The starting design was an 85-residue minibinder that laid four β-strands against its target, an ATP-dependent DNA ligase family profile domain-containing protein from Actinomycetes. All structures and binding effects described here were inferred by computation, not observed in experiments.

Target sequence: MEFPVSLALAQAVASAPAGTGWWAEPKFDGHRMAVWRLEETVVLQSRTGRDVTSQWMDLATAAMRLRPGTVVDGEAVVYRDGRIDFSAAQSRGASTPARARALAAEHPATYAAFDLLLHPDRGDVRQLPWLDRRALLLDLFEDLAPSPLQVVPASDDRDVAATWYDALRAQGVEGLVWKHERSIYKGDRRVWFKQRHAHTVDAEVLGYTGPVTRPRHLALRLPDGRVALSQTLLGPLATQLTARLAPSAPLRQARTSEGDTYAVAAPGLVVEVLAGTTRHAVVTVTRLR

Starting binder sequence: QIILEEDAAAKLEEILEASGNSNLKISKTDSFGAIFIFYLYDENDKDNIDPDVDKRKPKRIAGAVFWYDDSGELQANVSLAPVKN

Predicted starting complex, target first:
């Protein structure tokens, strides 16, 4: 196996894959990294195949304790302000070696190991099922503690995975990665599935278009003060809103920032909207709070 | 700075007591880096009595990040979620 190696990728999904044999890992966002433990040194590889060892000497030093002939796939993670800080990891990766040493002293990295590509005794293990690669990875890391290099937890229990998805969000874990227990490792192939939280913000419901008994759109006050219309309300969302909307007393009309007329609603309703749509002409409402 | 599991567990128990959740007890802990995952059973659940505490069915999972502040005091960012089933 020659440096660099092609790394496996994930494709986005809205929910957990159907069927049996799927394992969840918490998704640690940072700097993708393969760790090459060579005969007398360590080389750290970026997702694009670059040598990034000089930016991550804290991890390179710790990785010297791996057996020579080991290649591990994982994520370099930096914590700030009580959570995973993706921007801090990206800044470390983009810095000069001198700046990176200062950053490492202030905010040391952790390496979230999640796959094994080369084993000291078995050679190239990419053709083995994921579950077998994980067993070998756990075995190689068994006596490494204490170390900033650690194997990520994984679970095939869907209730545990769903609970991780909710419980770890505030710590900066922005979703799950799903891997099938029989999948082989394929570099540059989207063989894994990533399930991420949608980023949302709260918006106040100022009113609605159409009849209150079947509203078509909400008029929303966004965090920046702009007033905009939602998408056409359909399905369960429309049903929930119809149950809670009431017209103002006395009846009034108002206009959005773009001049659309809406009926003013009784105050107090708050919805979640997709953060990426708050500057659009149409703002996407995800749920009623 | 390395966060010892026993120090993290003690801090969590303090937080659980302060929030009215002293019935929740740790059965199992996973950790990597500064993140800890605590599996919490309800000691008042009379049907959840396995002598091996690690095998008790969790009622809640706590996700946490720990760090020492500039004064050397242990800080925590903790979230509780019910186990979905």
């Amino acid at each position: 196996m020659e440096f660099p190696v092609s790394l496996a990728l994930a494709q986005a999904v809205a929910s957990a894959p159907a069927g049996t044999g799927w394992w969840a890992e918490p998704k640690f966002d940072g700097h993708r990294m393969a760790v090459w433990r060579l005969e007398e040194t360590v080389v750290l590889q970026s997702r694009t195949g670059r040598d990034v060892t000089s930016q991550w000497m804290d991890l390179a030093t710790a990785a010297m304790r791996l057996r020579p002939g080991t290649v591990v796939d994982g994520e370099a993670v930096v914590y700030r302000d009580g959570r995973i800080d993706f921007s801090a990891a990206q800044s470390r990766g983009a810095s000069t070696p001198a700046r990176a040493r200062a950053l490492a002293a202030e905010h040391p990295a952790t390496y979230a190991a999640f796959d094994l590509l080369l084993h000291p005794d078995r050679g190239d293990v990419r053709q083995l099922p994921w579950l077998d690669r994980r067993a070998l990875l756990l075995d190689l890391f068994e006596d490494l503690a204490p170390s900033p290099l650690q194997v990520v937890p994984a679970s095939d229990d869907r209730d545990v995975a769903a609970t991780w998805y909710d419980a770890l969000r505030a710590q900066g874990v922005e979703g799950l990665v799903w891997k099938h227990e029989r999948s082989i490792y394929k570099g540059d192939r989207r063989v894994w599935f990533k399930q991420r939280h949608a980023h949302t913000v709260d918006a106040e419901v100022l009113g609605y278009t159409g009849p209150v008994t079947r509203p078509r759109h909400l008029a929303l006050r966004l965090p920046d003060g702009r007033v905009a219309l939602s998408q056409t309300l359909l399905g369960p969302l429309a049903t929930q809103l119809t149950a809670r909307l009431a017209p103002s007393a006395p009846l009034r009309q108002a206009r959005t920032s773009e001049g659309d007329t809406y009926a003013v609603a009784a105050p107090g309703l708050v919805v979640e909207v997709l953060a990426g749509t708050t500057r659009h002409a149409v703002v996407t409402v995800t749920r009623l709070r | 700075q390395i966060i010892l599991e026993e120090d993290a567990a003690a801090k969590l128990e303090e937080i659980l007591e302060a929030s009215g959740n002293s019935n929740l007890k740790i059965s199992k802990t996973d950790s990597f880096g500064a993140i800890f995952i605590f599996y919490l059973y309800d000691e008042n659940d009379k049907d959840n009595i396995d002598p091996d505490v690690d095998k008790r069915k969790p009622k809640r999972i706590a996700g946490a990040v720990f760090w020492y502040d500039d004064s050397g005091e242990l800080q925590a960012n903790v979230s509780l979620a019910p186990v979905k089933n």

On the binder's first two strands, F32 and I35 met target F28, while I37 and Y39 reached the target helix bearing W164. On the third, I61 lay against target T163, and V65 and W67 covered the target loop at G82. Binder G63, N77 and S79 formed hydrogen bonds with target Q171.

## Design 1: A34S

A34S appeared inconsequential for predicted binding. The alanine, in a binder loop, rested against target Y79, and serine did the same without finding a hydrogen-bond partner on the target. Binder I2 picked up a contact with target P146, but the starting design remained the running best.

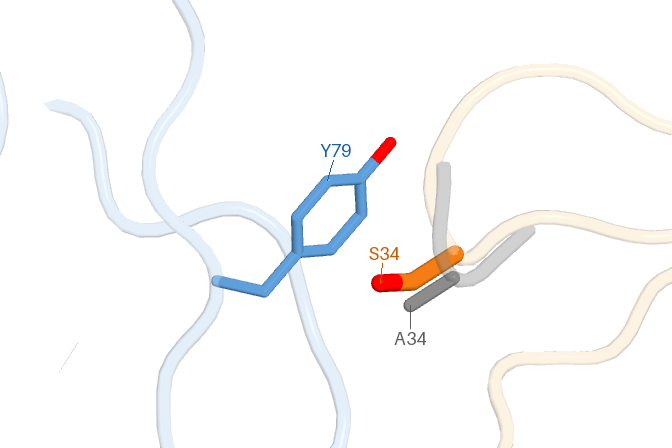
Binder mutation A34S beside target Y79, with the old side chain in gray, the new one in orange and the target in blue. The close-ups each come from a single predicted structure, whose polar contacts are dashed; a bond that most other predictions lack is treated as absent in the text.

## Design 2: I61M

I61M, on the binder's third strand, had a neutral influence on modelled binding. Methionine kept the isoleucine's contact with target T163 and also reached W164. However, binder Y39 lost its hydrogen bond to that tryptophan, and binder I35 parted from target I84. The gains and losses may have cancelled, and isoleucine was retained.

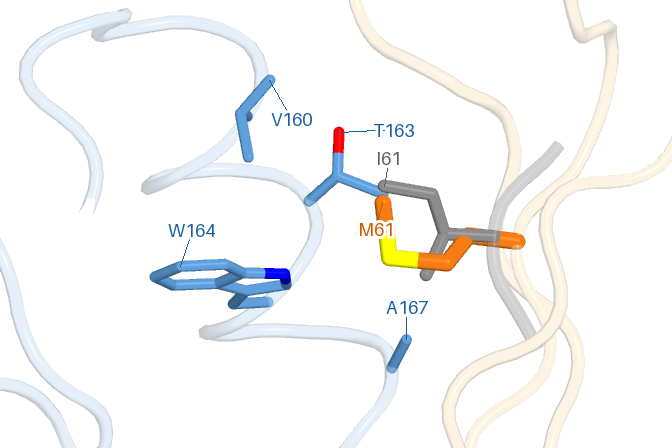
Binder mutation I61M with target V160, T163, W164 and A167.

## Design 3: A81E

With A81E, computed target engagement improved relative to the running best. On the fourth strand, alanine had touched only target A167, whereas glutamate also lay along target D166. This brought two negative charges close together, which is normally unfavorable, so the longer side chain's added packing may have outweighed the repulsion. A81E was carried forward.

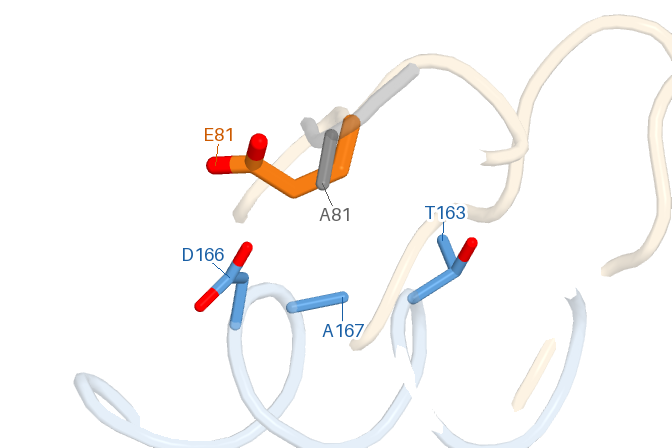
Binder mutation A81E with target T163, D166 and A167.

## Design 4: D30F

When D30F was made, the binder was predicted to bind worse. In the running best, this first-strand aspartate leaned on target P153, but the larger phenylalanine found no lasting contact. Binder F32 also lost its backbone hydrogen bond to target Q150, and binder E81 drew away from target D166. The mutation was dropped.

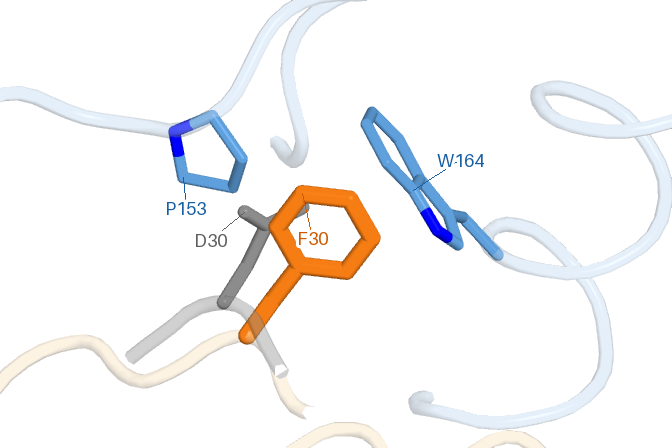
Binder mutation D30F with target P153 and W164.

## Design 5: F32Y

For the F32Y variant, predicted binding deteriorated. Tyrosine sat against target F28 and P153 as phenylalanine had, but the backbone hydrogen bond to target Q150 disappeared. Accommodating the extra hydroxyl may have shifted the first strand. Phenylalanine stayed in the running best.

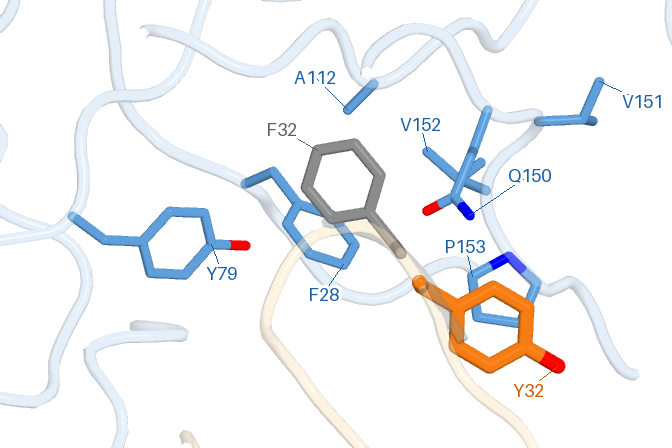
Binder mutation F32Y among target residues including F28, Q150 and P153.

## Design 6: G63S

The computed verdict on G63S was far worse binding. The third-strand glycine had made a backbone hydrogen bond to target Q171, while serine held no stable contact. Binder N77 lost its hydrogen bonds to the backbone of target G82 and A170, and binder S79 lost its bond to target Q171. Lacking a side chain, glycine probably allowed a close approach on which this network depended, and it was kept.

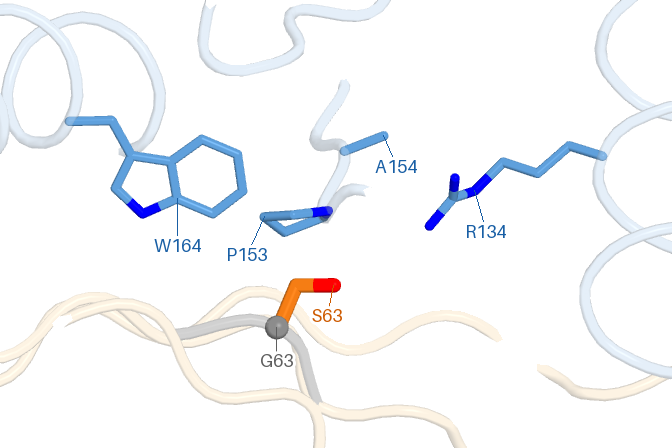
Binder mutation G63S, with the old binder laid onto the new pose near target R134, P153, A154 and W164.

## Design 7: V65A

V65A appeared beneficial to predicted binding. On the third strand, valine had touched target Y79, G82 and Q171, and alanine kept only Q171. Binder F32 also gave up its backbone hydrogen bond to target Q150, and binder I35 its contact with target F28. These losses did not explain the improvement. V65A joined A81E in the running best.

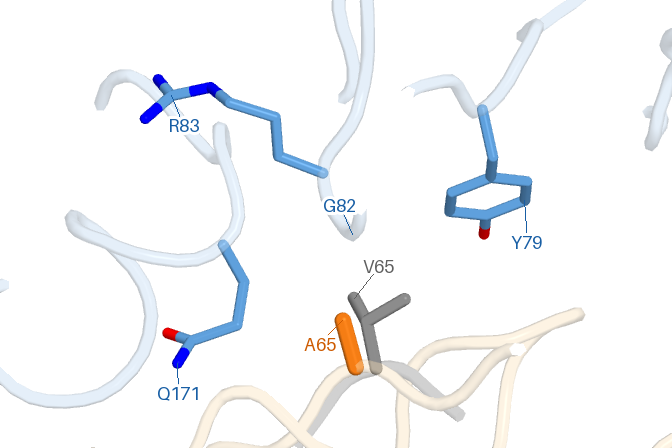
Binder mutation V65A with target Y79, G82, R83 and Q171.

## Design 8: P82V

P82V, on the binder's fourth strand, neither favored nor disfavored modelled binding. Proline and valine alike only grazed target T163, suggesting that this side chain lay at the margin of the interface. The neighboring binder residue V83 gained a contact with target D159, but the mutation was not adopted.

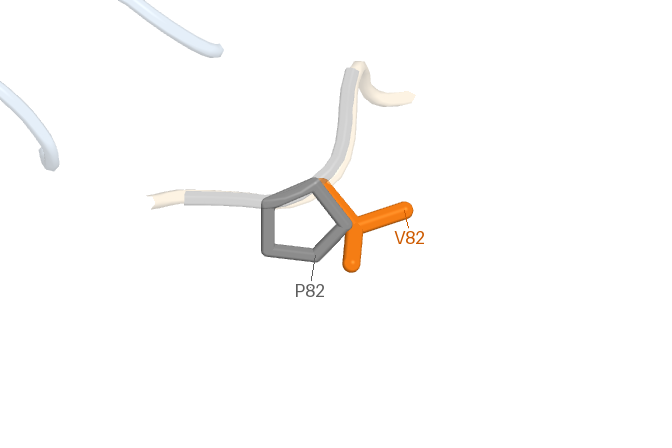
Binder mutation P82V, with no target residue close enough to be drawn.

## Design 9: D30M

The effect of D30M was to reduce computed target engagement. Methionine preserved the aspartate's contact with target P153 and added W164. Nearby, binder F32 traded target V77 and Y111 for V151 and V152, and lost the backbone hydrogen bond it had by then formed with target Y79. That rearrangement may have cost more than the new hydrophobic contacts returned. The running best was unchanged.

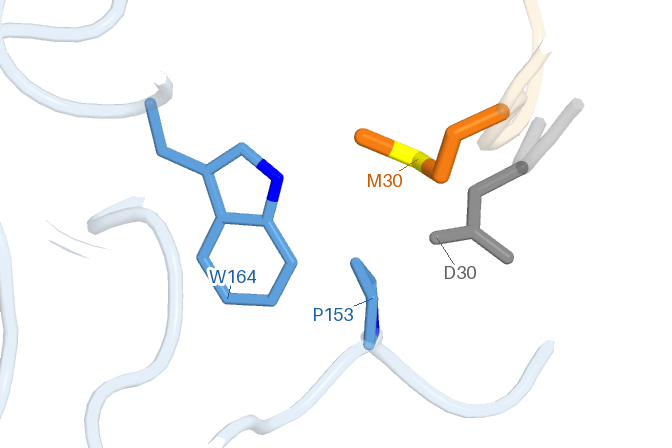
Binder mutation D30M with target P153 and W164.

## Design 10: D30A

Once D30A was made, the binder was expected to bind far worse. Alanine did not maintain the contact with target P153. Binder F32 left target V77 and binder S79 left target A167, although other contacts formed elsewhere. Since small, flexible and aromatic nonpolar replacements had all fared worse, the aspartate's charge or polarity probably mattered, in a way its contact with a proline did not reveal. Aspartate was retained.

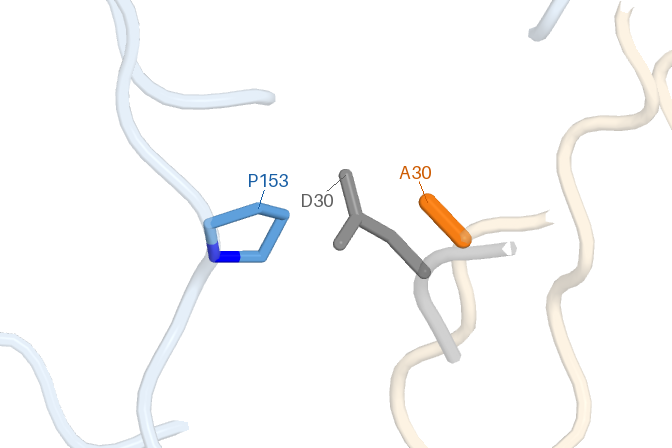
Binder mutation D30A beside target P153.

## Design 11: E81N

For the E81N variant, predicted binding deteriorated sharply. Asparagine removed the pairing of like charges with target D166, but also stopped packing against that residue, leaving only target A167. Reach along this helix therefore seemed to matter more than avoiding repulsion, though so small a change hardly accounted for the size of the drop. Glutamate stayed.

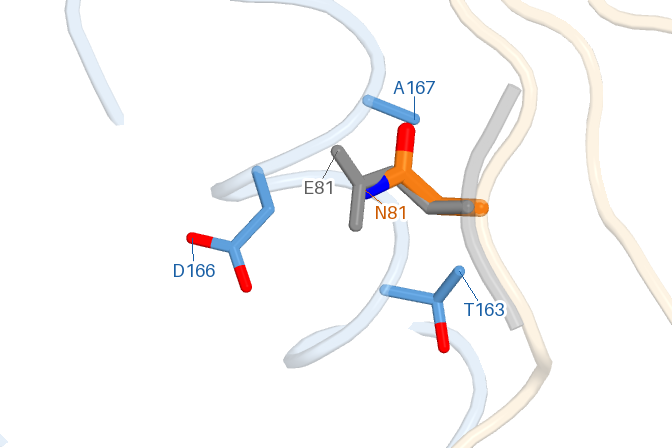
Binder mutation E81N with target T163, D166 and A167.

## Design 12: F32V

The prediction for F32V was better binding. In the running best, phenylalanine had contacted target F28, V77, T110, Y111 and A112. Valine kept target F28 and A112, added V152 and preserved the backbone hydrogen bond to Y79. Binder I35 regained target F28, and binder I2 settled against target P146 and S147. A compact, β-branched residue suits a strand and may have let its neighbors fit more closely. F32V was carried forward with V65A and A81E.

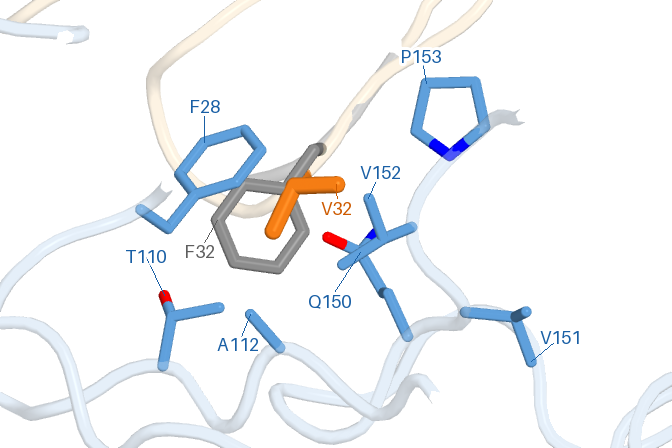
Binder mutation F32V among target residues including F28, T110, A112 and V152.

## Design 13: E81D

E81D appeared detrimental to modelled binding. Aspartate, equal in charge but one methylene shorter, touched target T163 in place of D166 and A167. Binder I61, S79 and K84 lost contacts with target W164, A167 and A162, respectively. Negative charge alone was evidently insufficient, which again pointed to the length of glutamate. The mutation was set aside.

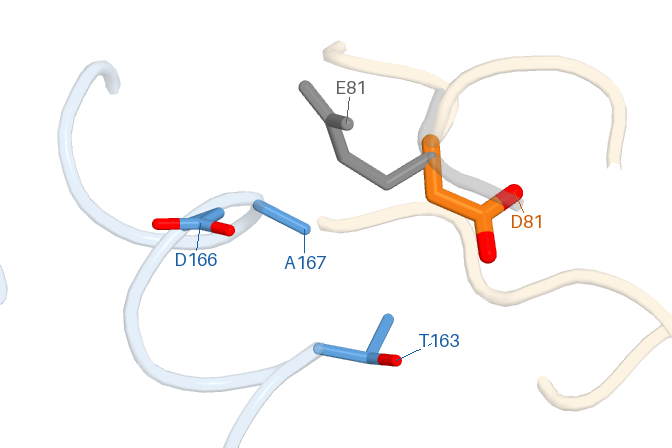
Binder mutation E81D with target T163, D166 and A167.

## Design 14: V32Y

V32Y, on the binder's first strand, strongly disfavored predicted binding. Tyrosine kept target F28 and the backbone hydrogen bond to target Y79, but exchanged target A112 and V152 for P153. Binder I35 lost target F28, and binder I2 lost target S147. Tyrosine had now trailed both phenylalanine and valine, consistent with a site that preferred a compact, nonpolar group. Valine was kept.

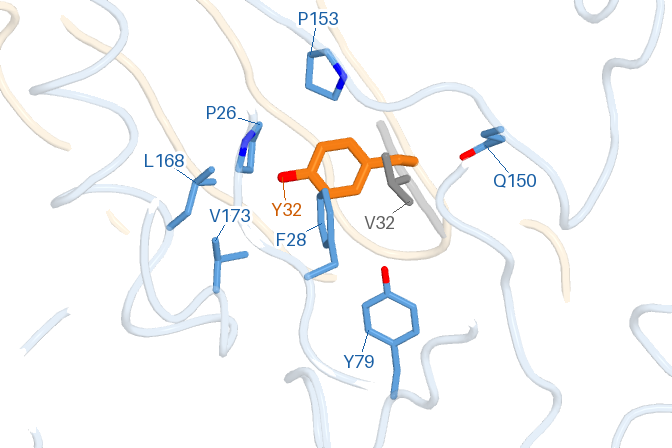
Binder mutation V32Y among target residues including F28, Y79 and P153.

## Design 15: A65V

With A65V, computed target engagement was comparable to that of the running best. Alanine by now touched target G82 and Q171, and valine added target R83, while binder V32 lost target V152. Alanine's earlier advantage thus did not recur, perhaps because it depended on the residue at binder position 32. The running best kept alanine.

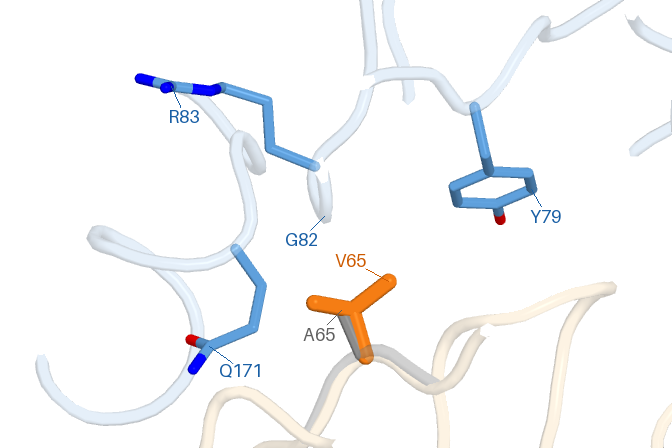
Binder mutation A65V with target Y79, G82, R83 and Q171.

## Design 16: A65T

When A65T was made, the binder was predicted to bind about equally well. Threonine stayed against target G82 and formed a hydrogen bond to its backbone, as did binder N77. In exchange, it gave up the alanine's contact with target Q171, and binder V32 lost target V152. The new hydrogen bonds brought no evident net gain, and the mutation was not adopted.

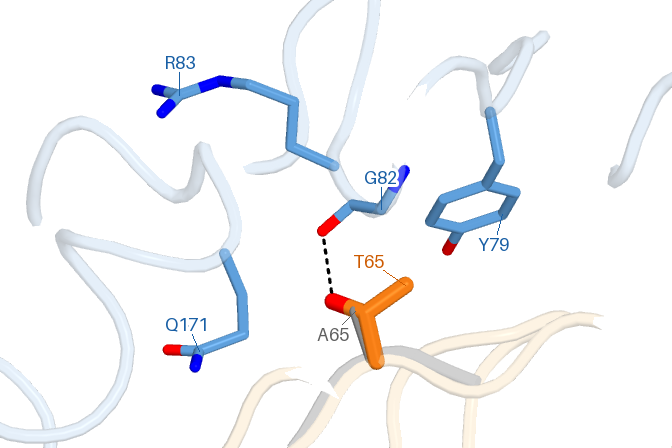
Binder mutation A65T with target Y79, G82, R83 and Q171.

## The final design and the target's preferences

The best design overall was design 12, which combined F32V, V65A and A81E. Its predicted binding was far better than that of the starting design, and its interface was modelled with confidence.

Final binder sequence: QIILEEDAAAKLEEILEASGNSNLKISKTDSVGAIFIFYLYDENDKDNIDPDVDKRKPKRIAGAAFWYDDSGELQANVSLEPVKN

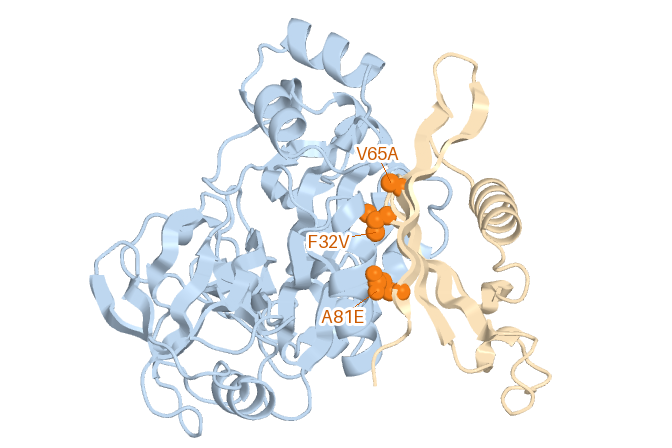
The whole final complex, with the target in pale blue, the binder in pale orange and the side chains changed by F32V, V65A and A81E as orange spheres.

The predictions favored a binder sheet that covered two hydrophobic patches and held target Q171 with hydrogen bonds. Binder V32 and I35 covered the patch around target F28, while binder I37 and I61 covered the one around target W164, to which binder Y39 also made a hydrogen bond. Binder G63, N77 and S79 supplied the bonds to target Q171, and binder K84 formed a salt bridge with target D166. The roles of binder residues 35, 37, 39, 77, 79 and 84 rested on modelled contacts alone, since none was mutated.

Among the binder side chains compared, the predictions favored aspartate at 30, a compact nonpolar valine at 32, glycine at 63 and the long reach of glutamate at 81, despite the neighboring like charge. They tolerated serine at 34, methionine at 61 and valine at 82, and once position 32 held valine, they treated alanine, valine and threonine at 65 about equally. They argued against nonpolar replacements at 30, aromatic bulk at 32 (especially tyrosine), shorter side chains at 81, and even a side chain as small as serine at 63.